Biochemist: Which surface does this 63-residue minibinder cover on its target, a DUF4242 domain-containing protein from Mycobacteriaceae?

The target sequence is MTVPVPCYLVEWYHSVTDEPLDDTAARLKDSAVSMSAQGSRVQLLNLLSVPTDEVLFAVFTADSASTVAQTCDRAGFPPQRVSTATEVDVLRAP

The starting binder is SPPPTRAESKAAFKRLRALAQERGFSTKVANDIASEGFEEWKRQGGEVEAIPEIARETAKKFQ

Here is the predicted structure of the unmutated complex.
């Protein structure tokens, strides 16, 4: 029986940047791949922009909140908040 | 003292950014000032009363 990798919700409170959201996602994904190649367990699952609330959210799976923060920092997007989260896959949930 | 809640943190960040914008910084630079000031605000214990001085001191680094 394998231990599930924990989930983390990441929040950035800055305004929408000049950079397209797809480019932000690519940089975060590339950073997660690089961290994984160095032995850390981290994967970007989702990136959600909510411009009316001026928040960018991301969901990661990772070994720790510190791993997530480091992944984001390396991508150039240091987060304002990282929280432990639980994800439910509503398509697979009973 | 407990860490700031999500609501407190978001309000603090937005206030730091607003203060930078009032000083005449562009939104892009105001976001940078707010990001740096937000980390200092957390380091100092997350007190709302500290925000104006943190905003002033952080903005000096970007002048």
């Amino acid at each position: 029986m394998t231990v599930p990798v924990p989930c983390y919700l990441v929040e950035w409170y800055h305004s929408v940047t000049d950079e397209p959201l797809d480019d932000t996602a690519a940089r975060l994904k590339d950073s997660a791949v690089s961290m994984s190649a160095q032995g850390s367990r981290v994967q970007l699952l989702n990136l959600l922009s909510v411009p009316t609330d001026e928040v960018l959210f991301a969901v990661f799976t990772a070994d720790s909140a510190s791993t997530v923060a480091q992944t984001c920092d390396r991508a150039g997007f240091p987060p304002q908040r990282v929280s432990t989260a639980t994800e439910v896959d509503v398509l697979r949930a009973p | 003292s407990p860490p700031p809640t999500r609501a407190e943190s978001k309000a603090a960040f937005k206030r730091l950014r607003a203060l930078a914008q009032e000083r005449g910084f562009s939104t892009k630079v105001a976001n940078d000032i707010a990001s740096e000031g937000f980390e200092e605000w957390k380091r100092q214990g997350g007190e709302v009363e500290a925000i104006p001085e943190i905003a002033r001191e952080t903005a000096k680094k970007f002048q």

Structural biologist: It covers strands and neighboring loops, where the target presents acidic Glu11, Asp53 and Glu54, basic Arg81, and Tyr13, His14 and Gln80. The binder's first helix supplies most contacts, with help from its second. All structures and outcomes here are computed, not measured.

Biochemist: Each round alters the best binder so far, the template. Does changing arginine 6 to tyrosine loosen its hold?

Structural biologist: Yes, the predicted hold is reduced. On the first helix, Arg6 forms a salt bridge with target Glu11. Tyrosine lies against target Glu11, Tyr13 and Phe57, but that apparently cannot replace the charge pair. Binder Ser9 also loses its hydrogen bond to target Arg81.

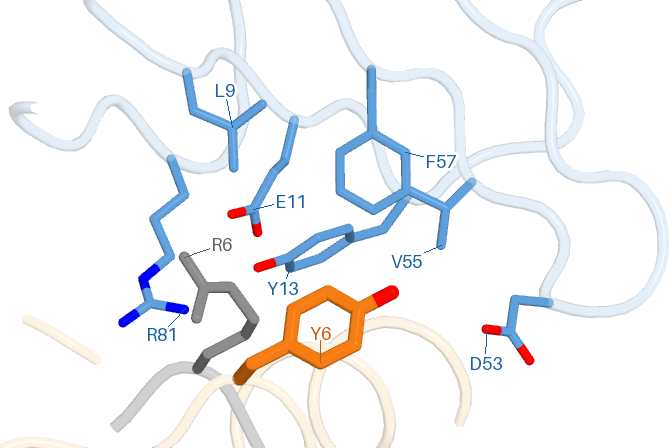
Arginine 6 to tyrosine, with the old side chain gray, the new orange, and target residues including Glu11, Tyr13 and Phe57 blue. Each close-up shows one of several predicted models, with close polar atoms joined by dashes; the text goes by what most predictions agree on, which may be fewer bonds.

Biochemist: If the template takes lysine 14 to arginine, which way does binding move?

Structural biologist: Probably nowhere; the prediction is about level, so lysine stays. A salt bridge with target Glu54 gives way to a hydrogen bond to the target's Asp53 backbone, plausibly an even trade.

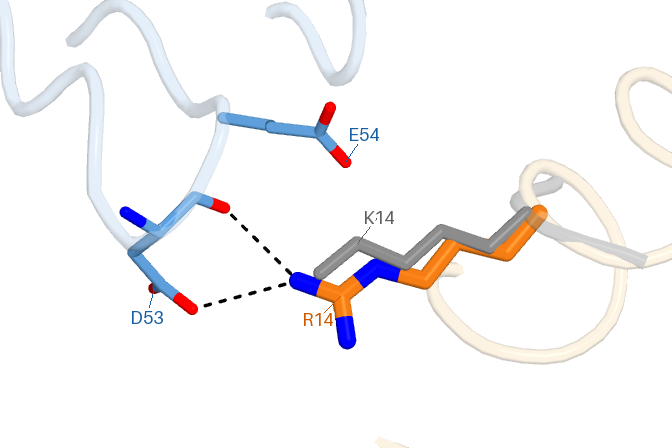
Lysine 14 to arginine, beside target Asp53 and Glu54.

Biochemist: Do arginine 6 to lysine, asparagine 31 to serine, serine 35 to alanine and glutamate 39 to proline together damage the interface?

Structural biologist: Yes, predicted binding suffers. Lysine keeps the bridge to target Glu11, but position 31 largely lets go of target His14, and binder Ser9 loses its hydrogen bond. Proline may also strain the second helix, though no single change can be blamed.

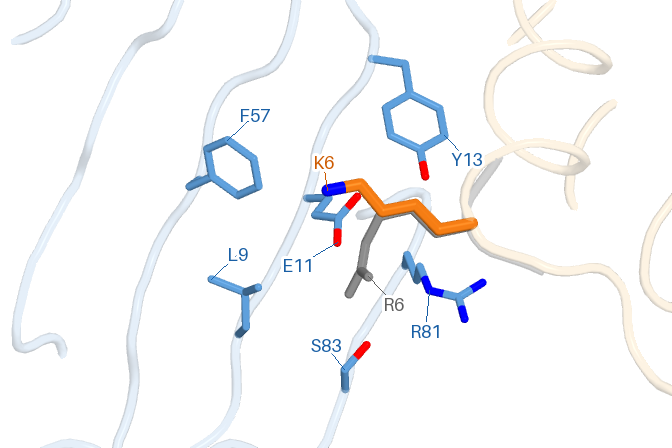
Arginine 6 to lysine, near target Glu11 and Arg81.

Biochemist: Rate serine 9 to aspartate.

Structural biologist: Beneficial, by prediction, and it enters the template. The hydrogen bond from this first-helix position to target Arg81 becomes a salt bridge. The negative charge may also ease repulsion between that arginine and binder Arg6.

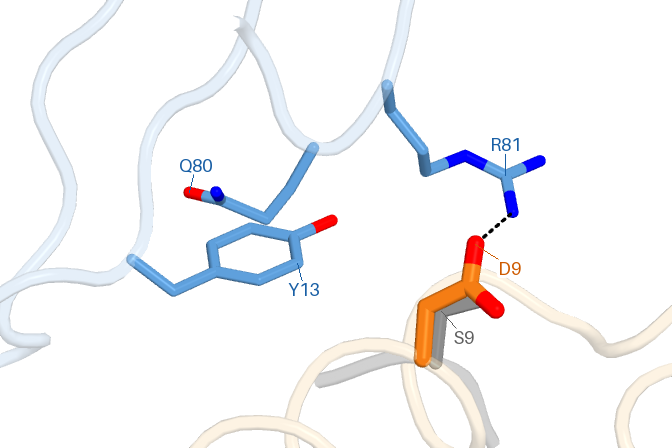
Serine 9 to aspartate, with target Tyr13, Gln80 and Arg81.

Biochemist: Is aspartate 9 to tryptophan expected to enhance or reduce affinity?

Structural biologist: It is expected to reduce it greatly. The ring rests against target Tyr13 and Arg81 but cannot form the salt bridge, and binder Arg6 stops packing against target Arg81.

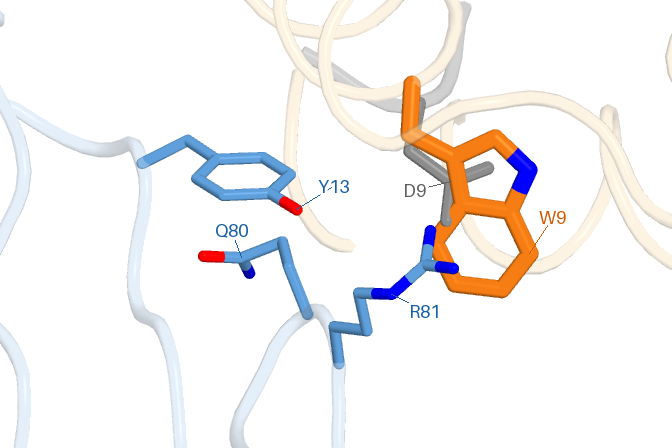
Aspartate 9 to tryptophan, beside target Tyr13 and Arg81.

Biochemist: Does combining aspartate 9 to methionine, lysine 28 to methionine, asparagine 31 to lysine and phenylalanine 38 to valine weaken the hold?

Structural biologist: Yes, the predicted hold is far weaker. The old residues provide salt bridges to target Arg81 and Asp18, and contacts with target His14, Ser15 and Gln80. The variant cannot be placed reliably, so its own contacts are unknown.

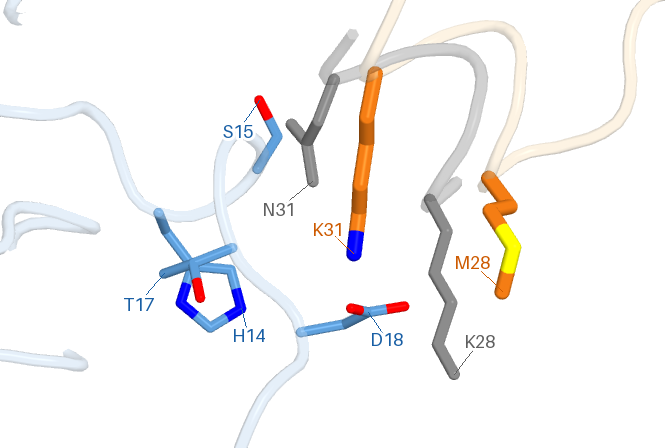
Asparagine 31 to lysine and lysine 28 to methionine, near target His14, Ser15 and Asp18.

Biochemist: Suppose the template takes arginine 6 to isoleucine. Where does binding go?

Structural biologist: Sharply downward, in the model. Isoleucine still touches target Arg81 but has neither the reach nor the charge to pair with target Glu11.

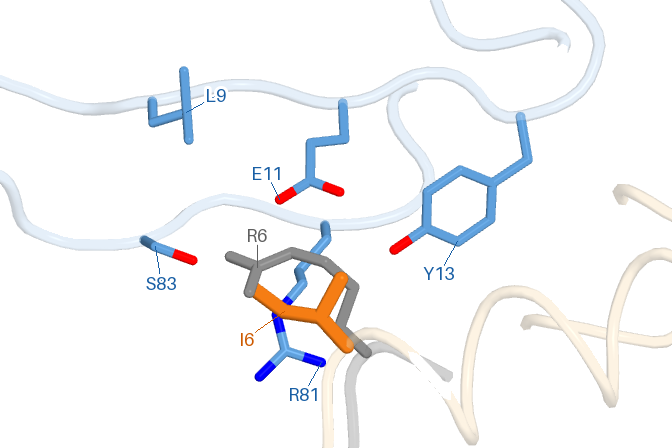
Arginine 6 to isoleucine, with target Glu11 and Arg81.

Biochemist: Does phenylalanine 38 to tyrosine damage the interface?

Structural biologist: Yes, computed binding suffers. This second-helix ring stays against target Gln80 and adds a hydrogen bond to its backbone. However, the backbone of binder Pro4 loses its bond to target Arg81, which may outweigh the gain.

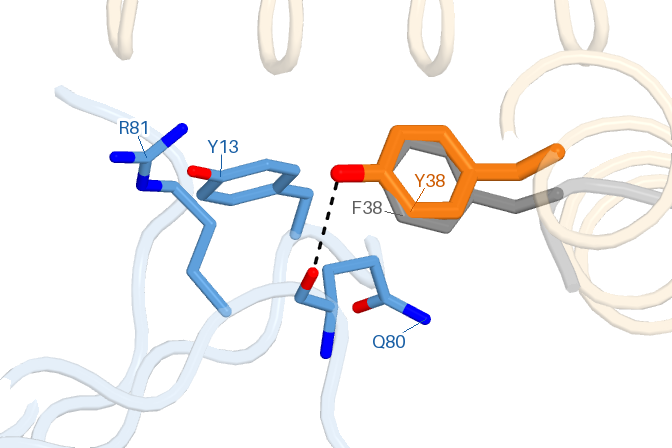
Phenylalanine 38 to tyrosine, near target Gln80 and Arg81.

Biochemist: Rate arginine 6 to alanine, aspartate 9 to alanine, arginine 17 to lysine and lysine 42 to arginine as a set.

Structural biologist: Very harmful, by prediction. Salt bridges to target Glu11, Arg81 and Glu54 all disappear. A new hydrogen bond from binder Arg42 to the target's Gln80 backbone seems poor compensation, though the individual effects cannot be separated.

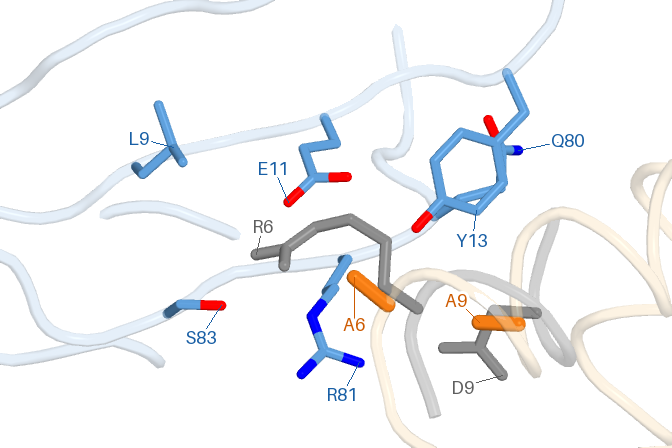
Arginine 6 to alanine and aspartate 9 to alanine, with target Glu11, Tyr13 and Arg81.

Biochemist: Should threonine 5 to arginine raise or lower affinity?

Structural biologist: It is expected to lower it greatly. Either residue in this loop only grazes target Arg81, but binder Pro4 and Arg6 lose their hydrogen bond and packing, respectively, with that arginine. Extra positive charge nearby may unsettle it.

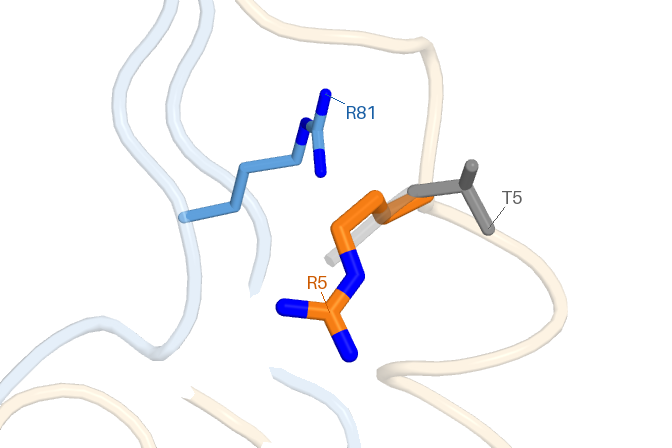
Threonine 5 to arginine, beside target Arg81.

Biochemist: Does phenylalanine 38 to serine reduce the hold?

Structural biologist: Yes, the modelled hold is reduced. Serine loses the ring's packing against target Gln80. Binder Ser35 and Lys42 gain hydrogen bonds to that glutamine, apparently without making up the loss.

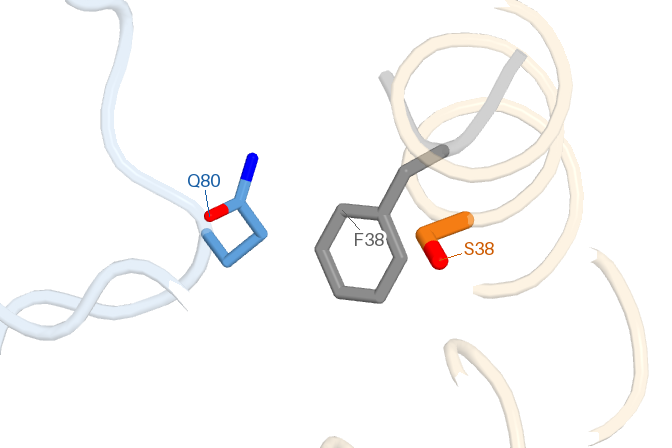
Phenylalanine 38 to serine, near target Gln80.

Biochemist: With serine 35 to valine, which direction would binding move?

Structural biologist: Upward, the prediction says, so valine joins Asp9 in the template. Serine merely brushes target Pro78 and Gln80 from the second helix, while valine settles against the proline ring. That nonpolar fit probably explains the gain, despite a lost hydrogen bond between binder Asn31 and target Ser15.

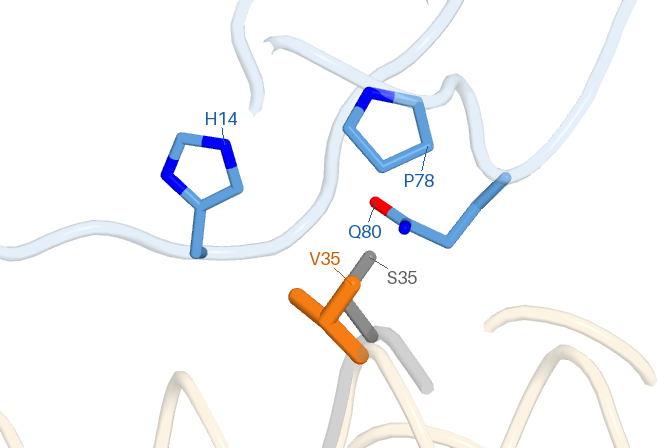
Serine 35 to valine, with target His14, Pro78 and Gln80.

Biochemist: Does aspartate 9 to proline harm the interface?

Structural biologist: Yes, predicted binding suffers badly. The salt bridge to target Arg81 goes, as do hydrogen bonds from binder Pro4 and Lys10. Proline lacks a backbone amide hydrogen and may distort the first helix.

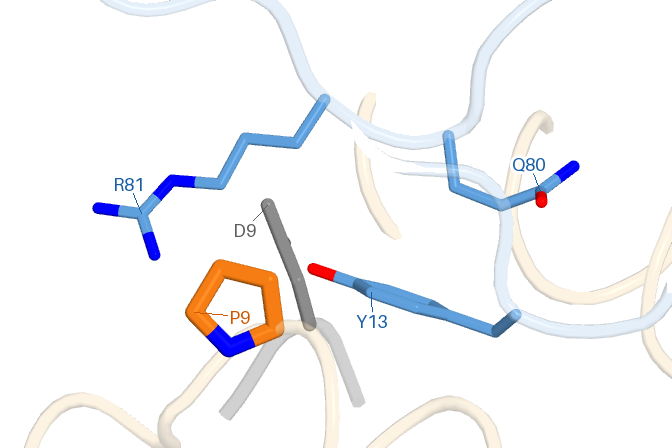
Aspartate 9 to proline, near target Tyr13 and Arg81.

Biochemist: How do you rate glycine 46 to alanine?

Structural biologist: Neutral in the prediction, so glycine stays. Neither residue makes lasting contact with the target from this loop.

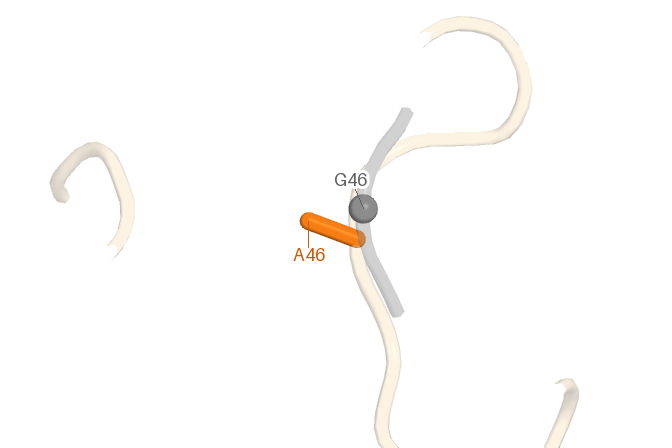
Glycine 46 to alanine, with no target residue close enough to draw.

Biochemist: Are lysine 10 to asparagine, alanine 18 to serine, asparagine 31 to isoleucine and lysine 42 to alanine together expected to enhance or reduce affinity?

Structural biologist: They are expected to enhance it, and all four enter the template. Position 10 gives up its salt bridge with target Asp53 but stays against target Tyr13, while binder Lys14 gains hydrogen bonds to both residues' backbones. Ile31 extends the packing at target His14 to nonpolar Val16. Ser18 and Ala42 make no consistent contact. The credit belongs to the set.

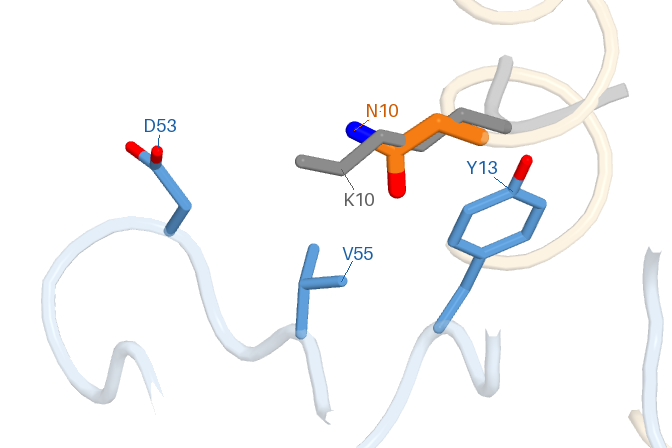
Lysine 10 to asparagine, with target Tyr13, Asp53 and Val55.

Biochemist: Do aspartate 9 to asparagine, lysine 14 to glutamate, isoleucine 31 to threonine and glutamate 39 to arginine loosen the hold?

Structural biologist: Yes, the predicted hold is far weaker, and no trustworthy arrangement emerges. Removing the charge facing target Arg81, putting an acid near target Asp53 and Glu54, and shrinking the side chain at target Val16 could all contribute.

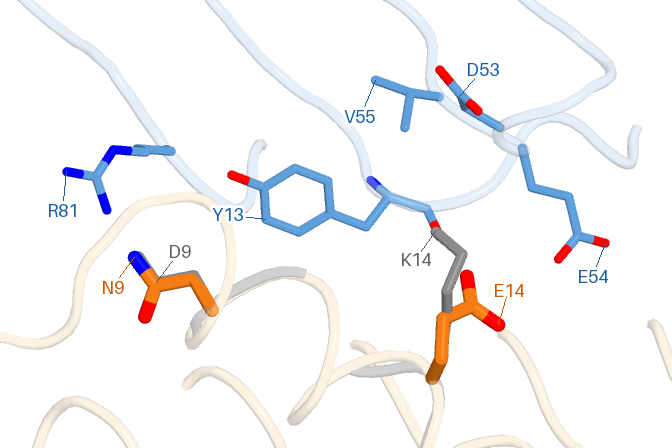
Aspartate 9 to asparagine and lysine 14 to glutamate, overlaid on the template's pose near target Asp53, Glu54 and Arg81.

Biochemist: If the template takes asparagine 10 to glycine, where does binding move?

Structural biologist: Steeply downward, as modelled. Packing against target Tyr13 nearly vanishes, and binder Lys14 loses its bonds to the target backbone at Tyr13, Asp53 and Glu54. Glycine's flexibility may also loosen the helix.

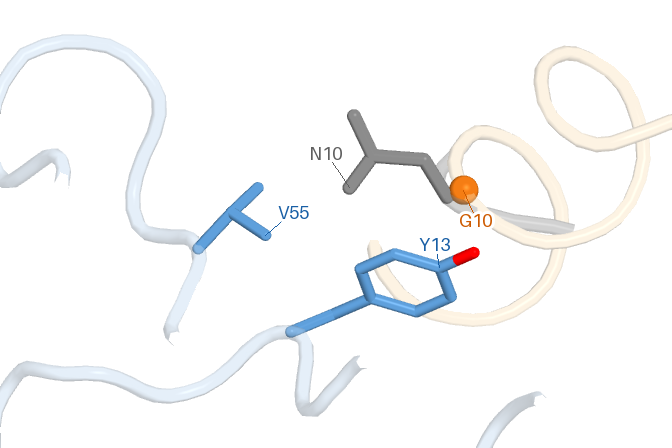
Asparagine 10 to glycine, beside target Tyr13 and Val55.

Biochemist: Does valine 35 to leucine damage the interface?

Structural biologist: Yes, predicted binding suffers greatly. Leucine meets target His14 instead of Pro78, and binder Lys14 loses its bonds to the target backbone at Tyr13 and Glu54. The longer side chain may shift how the binder sits.

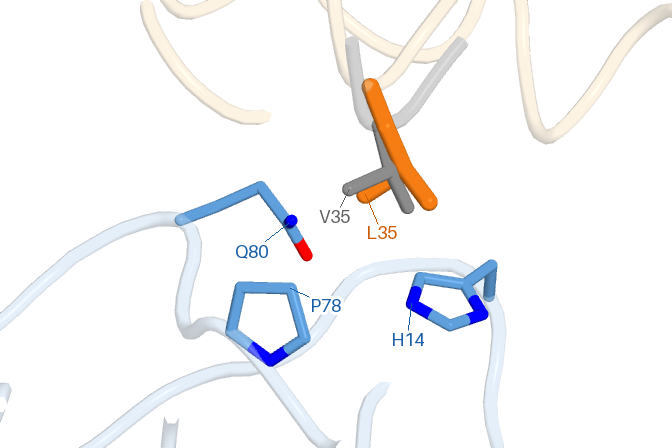
Valine 35 to leucine, with target His14 and Pro78.

Biochemist: Which design is best overall?

Structural biologist: The template carrying Asp9, Asn10, Ser18, Ile31, Val35 and Ala42. It is predicted to bind far better than the start, with a confidently modelled interface.

Its sequence is SPPPTRAEDNAAFKRLRSLAQERGFSTKVAIDIAVEGFEEWARQGGEVEAIPEIARETAKKFQ

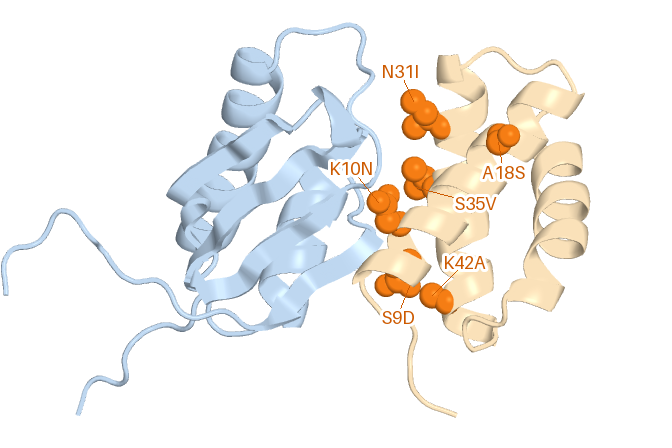
The whole final complex, with the target pale blue, the binder pale orange and side chains that differ from the start as orange spheres.

Biochemist: What does this target want from a binder?

Structural biologist: The predictions favor matched charges along the first helix: Arg6 for target Glu11, Asp9 for target Arg81, and Arg17 for target Glu54. Binder Asn10 and Phe13 rest on target Tyr13, Lys14 bonds to the target backbone, and the backbone of Pro4 bonds to target Arg81.

On the second helix, they favor nonpolar side chains of suitable size: valine at 35 against target Pro78, phenylalanine at 38 against target Gln80 and, less certainly, isoleucine at 31 against target His14 and Val16. Binder Lys28 adds a salt bridge to target Asp18.

They disfavor losing the charge at binder position 6 or 9, arginine at 5, glycine at 10, leucine at 35, and tyrosine or serine at 38.